The starting design is a 64-residue minibinder that lays two helices across the strands and loops of its target, an archaeal UBC core domain-containing protein.

Target sequence: MPWLPEAIWKRRLESELVLMSESNSGSFSCSADKTVYEIVLNGPGLSKEGGTVSKRGTHLVRVLLKREFPYAGGIEVTWLSPIFHPNIRSEDGKVCIKLINQWAEGQTVKQVVDALKQLLENPNPASPLNHEAADYFEANPNALNFAEPPAFRKPRIVG

Starting binder sequence: NPHFFHEENMEPFFRGFEEAVEQGDNEFFERIEKIFLNVVEKDATEEERKELLERYEKIKAKRQ

On binder helix 1, F13 rests on target S27 and V40, while E19 hydrogen-bonds to the backbone of target G57 and T58. In the following loop, D25 forms a salt bridge with target R56. Helix 2 sets I35 against target F28, S29 and E38. Every structure and binding outcome here comes from computation rather than experiment.

Q: How would binding shift if the binder took on R31F and V39Q?

A: It would probably weaken sharply. Binder R31 originally lies against target L60, and binder V39 against target G26. The mutant cannot be placed reliably, and neither mutation can be blamed alone. The starting design remains the current lead.

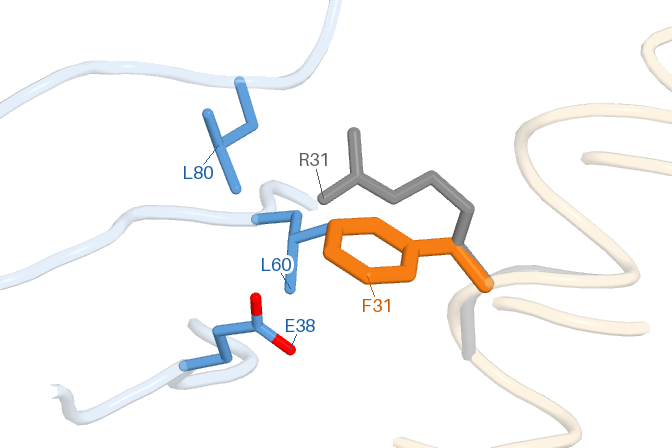
R31F near target E38, L60 and L80, with the old side chain gray, the new one orange and target residues blue. In every panel, a dashed line is a polar contact in that particular model; the text goes by what most predictions agree on, which may be fewer bonds.

Q: Are F4T, E19F and F28H expected to increase affinity?

A: No; a large decrease is expected, and no dependable pose emerges. Phenylalanine cannot reproduce the side-chain hydrogen bonds of binder E19, and histidine may be too polar to replace binder F28 against target T58 and S81.

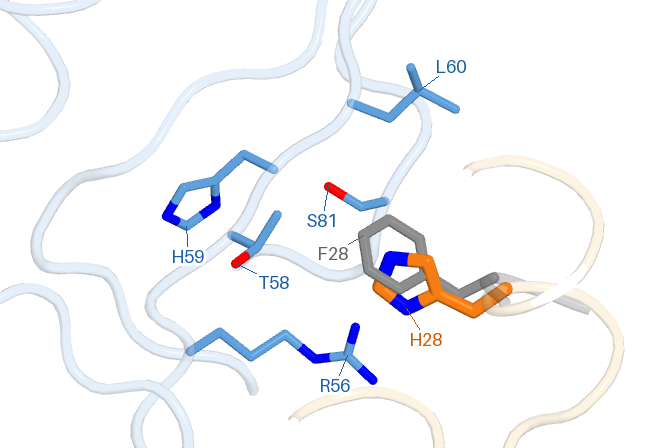
Binder F28H, laid onto the earlier pose, near target T58, L60 and S81.

Q: Does predicted binding rise after V39A?

A: Yes, it rises greatly, and this mutant becomes the current lead. Both side chains touch target G26, so the contacts do not explain the gain. Alanine may fit more easily against this loop, and it generally suits a helix better than valine.

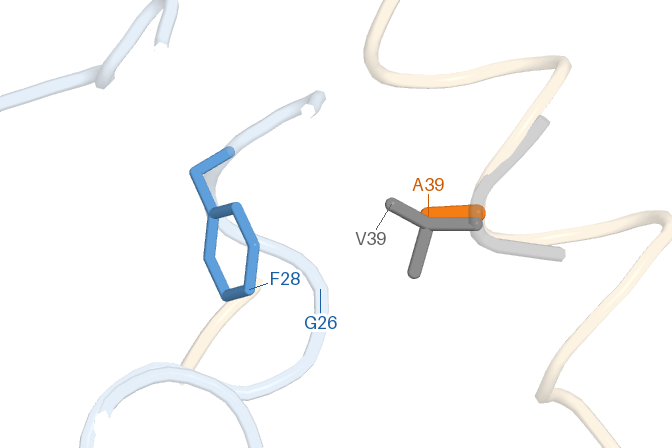
V39A beside target G26 and F28.

Q: If I35A went into the binder, would the complex be more or less stable?

A: Much less stable, by prediction. Isoleucine presses against target F28, S29 and E38, whereas alanine only grazes the last two. A methyl group is probably too small to cover this strand surface.

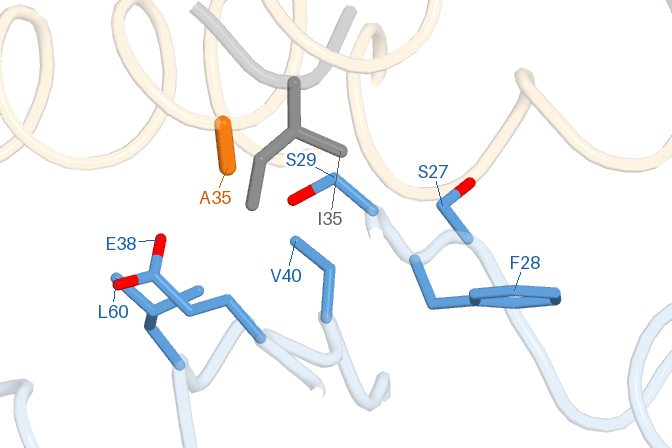
I35A facing target F28, S29, E38 and V40.

Q: How would binding respond to F5I and D25K?

A: It would likely weaken. Binder K25 pairs with target E49, but puts a positive charge beside target R56, the aspartate's former partner. Binder position 5 also loses contact with target G26, and the pose shifts, so charge may not be the whole cause.

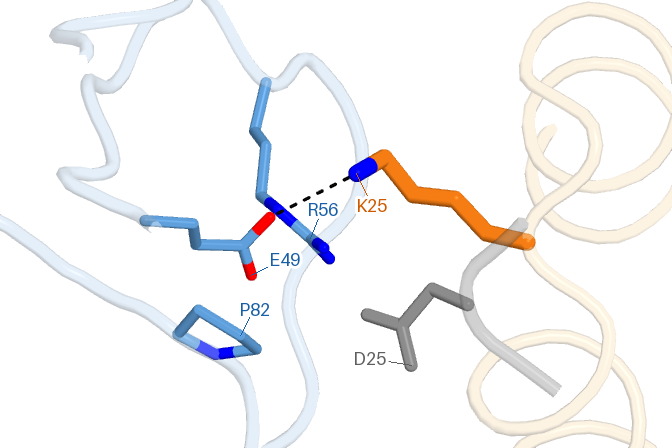
D25K near target E49 and R56.

Q: Should F13D, E19D and I35V increase affinity?

A: No; little change is expected. In a shifted pose, binder D13 trades aromatic packing for a hydrogen bond to target S27, and the shorter D19 loses its bonds to the target backbone. Binder V35 contacts target S27, F28, E38 and V40, which may compensate. The mutations are not kept.

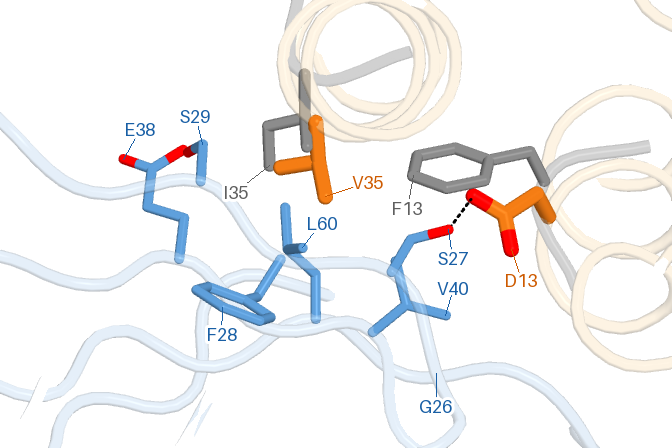
I35V and F13D around target S27, F28, E38 and V40.

Q: Does modelled binding rise after N38Q?

A: No, it falls. Binder N38 has no lasting partner, while glutamine reaches target S29 and hydrogen-bonds to it. Helix 1, however, loses contacts with target S21, S25 and T58, which may outweigh the new bond.

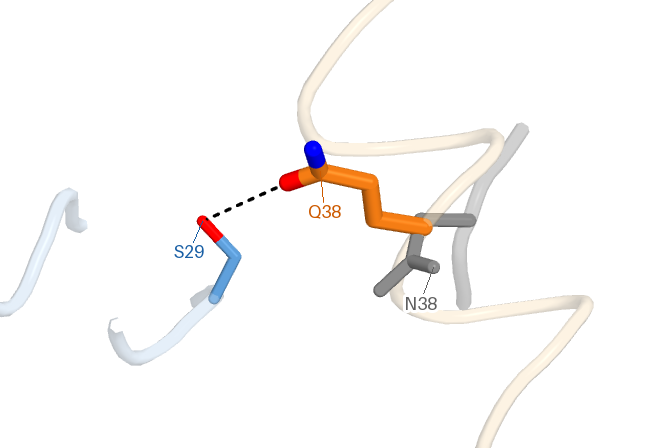
N38Q beside target S29.

Q: With R31K, I32M and D43H, would the complex be more or less stable?

A: It is predicted to be far less stable. Binder K31 keeps contact with target L60 and bonds to the backbone of target L80, while binder M32 also settles on that L60. Binder H43 loses a faint contact with target S25, and helix 1 rearranges its contacts. None of this clearly explains so large a drop.

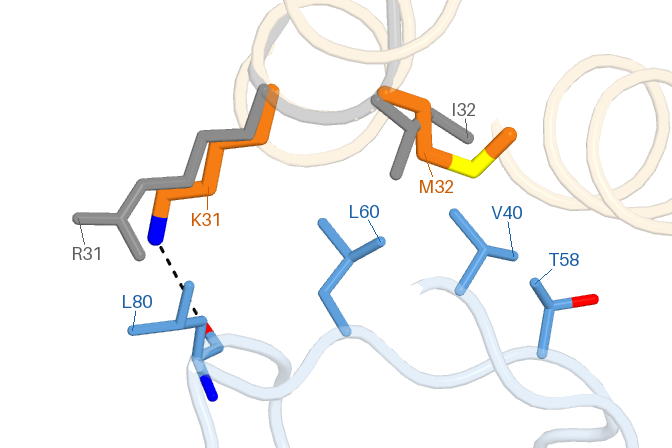
R31K and I32M near target V40, L60 and L80.

Q: How would binding shift with F13T, Q23N and I35D?

A: It would probably weaken greatly. The binder adopts a different pose, with its T13 and D35 against target P5, and its position 23 no longer bonds to target R56. Making two hydrophobic side chains polar plausibly removes its hold on the original site.

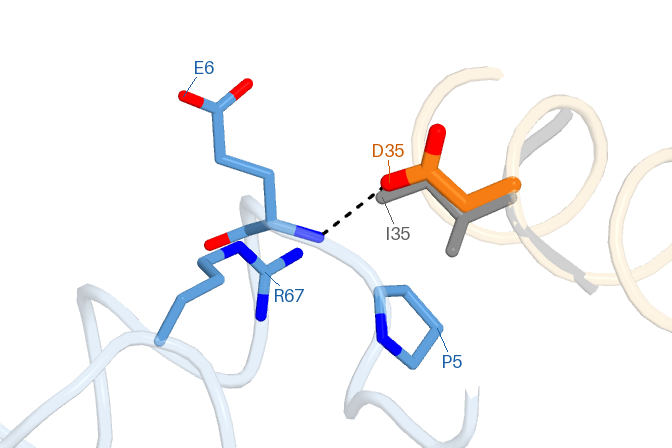
I35D near target P5, E6 and R67, with the old binder laid onto the new pose.

Q: Are Q23Y and D43P expected to raise affinity?

A: No; a decrease is expected. Binder position 23 moves its hydrogen bond from target R56 to the backbone of target K55. Proline makes no lasting contact and, lacking a backbone amide hydrogen, may disturb helix 2.

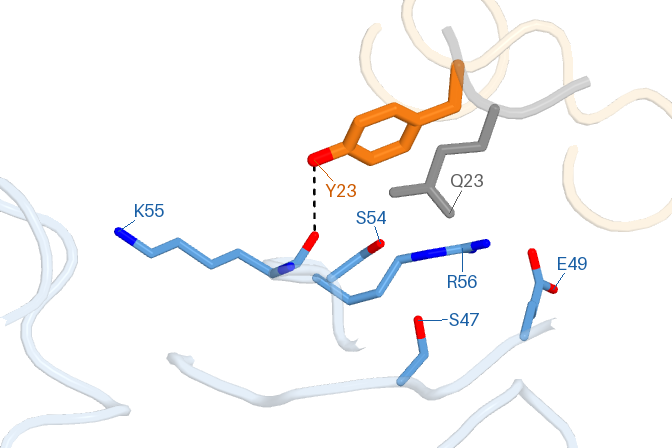
Q23Y beside target K55 and R56.

Q: Does computed binding rise after N9M and Q23K?

A: Yes, it rises, and both join V39A in the current lead. Binder M9 lies against target S25, where asparagine made a hydrogen bond. Binder K23 bonds to the backbone of target K55 and rests along target R56. Longer, flexible side chains may fit these edges better, though their contributions cannot be separated.

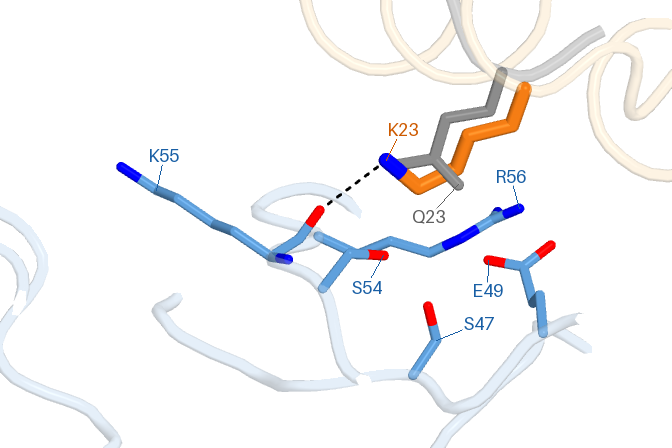
Q23K near target E49, K55 and R56.

Q: If D43F went in, would the complex gain or lose stability?

A: It would likely lose stability. Aspartate skims target S25, and phenylalanine merely skims target L17, while contacts with target G57, T58 and H59 are lost elsewhere. The ring seems to bury too little surface in this pose to repay those losses.

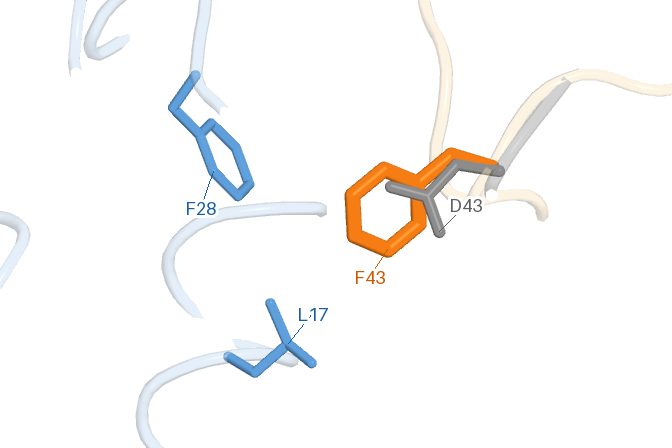
D43F near target L17 and F28, with the old binder laid onto the new pose.

Q: What would R15A and I32S do to binding?

A: It would probably weaken severely, leaving no trustworthy pose. Alanine cannot make the hydrogen bond from binder R15 to target N42. Binder I32 hardly touches the target, so serine there might instead loosen the binder's own fold.

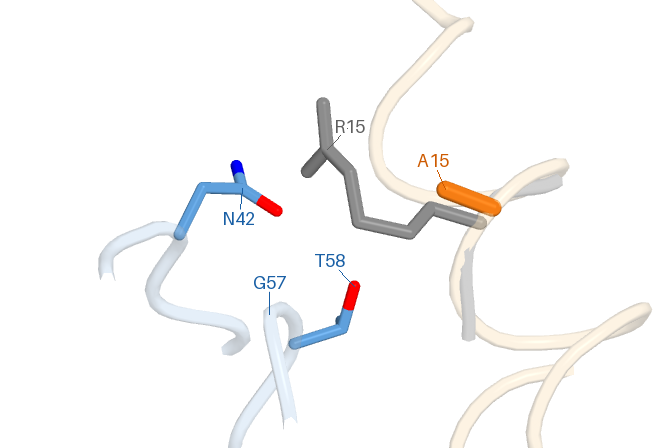
R15A beside target N42, G57 and T58.

Q: Is affinity expected to increase with F13T and E19Y?

A: No; a steep decrease is expected, and the mutant's placement is uncertain. Threonine offers less surface than binder F13 to target G26, S27 and V40, and tyrosine is unlikely to mimic glutamate's bonds to the target backbone. Either could matter.

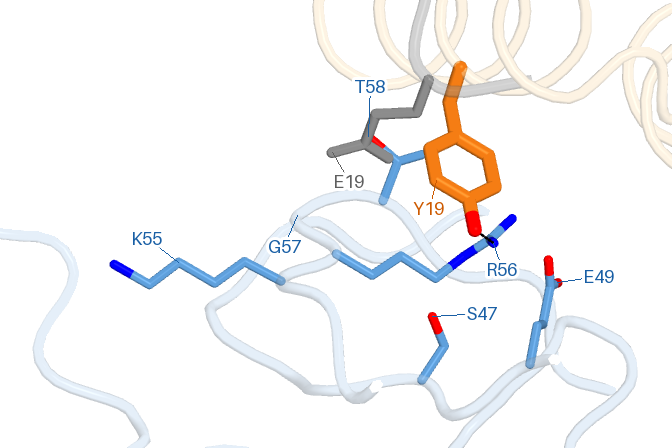
E19Y near target R56, G57 and T58.

Q: Does predicted binding rise after R15Q and D25Y?

A: No, it falls a long way. Binder Q15 keeps the hydrogen bond to target N42 but loses contact with target G57. Binder Y25 leans on target R56 without balancing its charge, so the missing salt bridge is a plausible contributor.

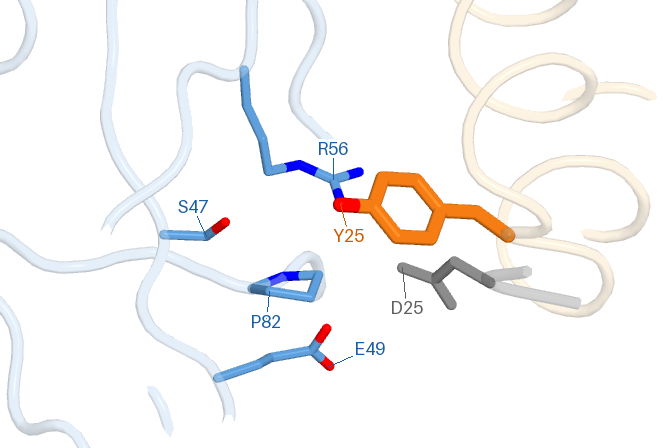
D25Y beside target E49, R56 and P82.

Q: If F5Q, K42Q and D43F went in together, would the complex be more or less stable?

A: More stable, by prediction, and all three enter the current lead. Binder Q42, unlike the lysine, touches target S29 and bonds to the backbone of target C30. Binder F43 now sits against the hydrophobic target residues L17 and F28, while binder position 5 stays out of steady contact. Since D43F alone was unfavorable, its companions may permit the shifted pose that seats the ring.

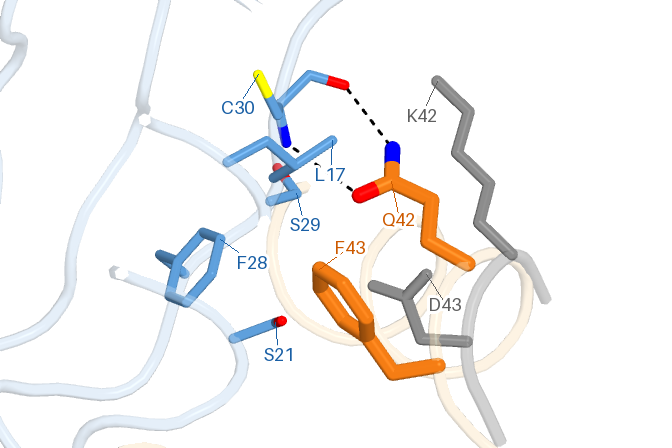
D43F and K42Q near target L17, F28, S29 and C30, with the old binder laid onto the new pose.

Q: How would binding shift with E8Q, K34R and N38R?

A: It would probably stay about the same, so the current lead stands. Both arginines gain salt bridges to target E38, while binder position 8 still only brushes target N24. Binder R38 takes over the packing against target S29 from binder Q42, perhaps offsetting the gains.

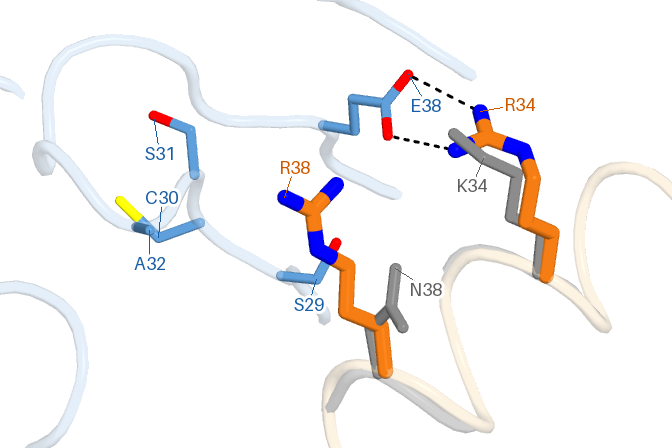
N38R and K34R around target S29 and E38.

Q: Are R15K, R31K and N38R expected to increase affinity?

A: No; essentially no change is expected, and they are not kept. The lysines lose hydrogen bonds to target N42 and L80, and binder R38 again replaces binder Q42 against target S29. Those two bonds may be dispensable or compensated for.

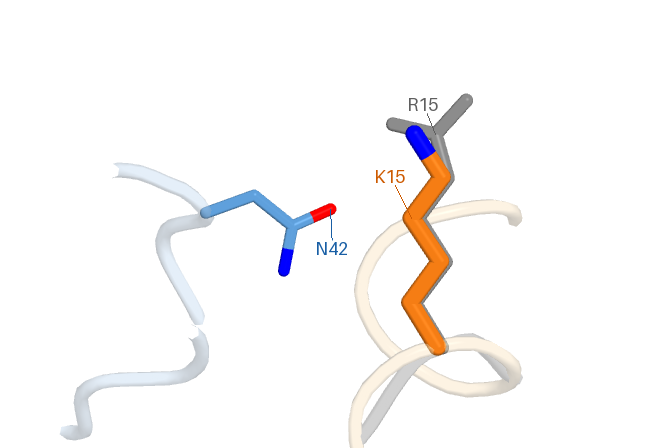
R15K beside target N42.

The best design overall carries F5Q, N9M, Q23K, V39A, K42Q and D43F, and is predicted to bind far better than the start.

Final binder sequence: NPHFQHEEMMEPFFRGFEEAVEKGDNEFFERIEKIFLNAVEQFATEEERKELLERYEKIKAKRQ

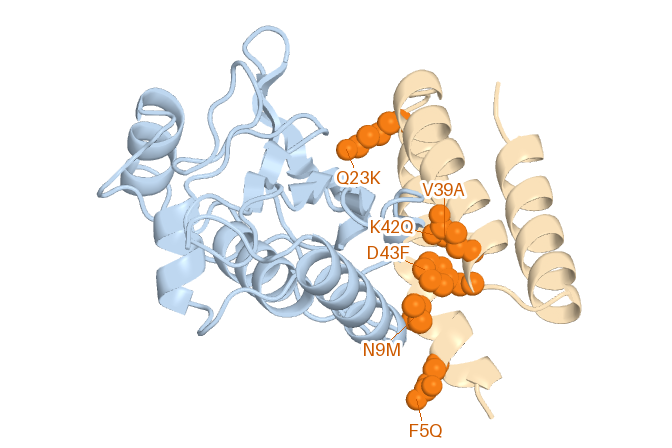
The final complex, with the target pale blue, the binder pale orange and side chains that differ from the start as orange spheres.

For this target, the predictions favor hydrophobic cover over target F28 and V40, supplied by binder F13 and I35. Single mutations give the clearest lessons: binder position 35 needs more bulk than alanine, while position 39 does much better with alanine than valine. Around target K55 to T58, the favored design uses binder E19 and K23 to hydrogen-bond to the backbone, and an acidic binder D25 to pair with target R56. Binder M9, R15, F28 and R31 add surrounding contacts. An aromatic binder residue 43 can cover target L17 and F28, but it is favored only alongside K42Q and F5Q.

The predictions argue against glutamine at binder position 38 and, less directly, against removing the acid at 25 or putting proline at 43. Replacing binder F13 or E19 is risky, although one combination with I35V is tolerated. A new hydrogen bond or salt bridge does not ensure better predicted binding, so weigh each against what the rest of the interface gives up.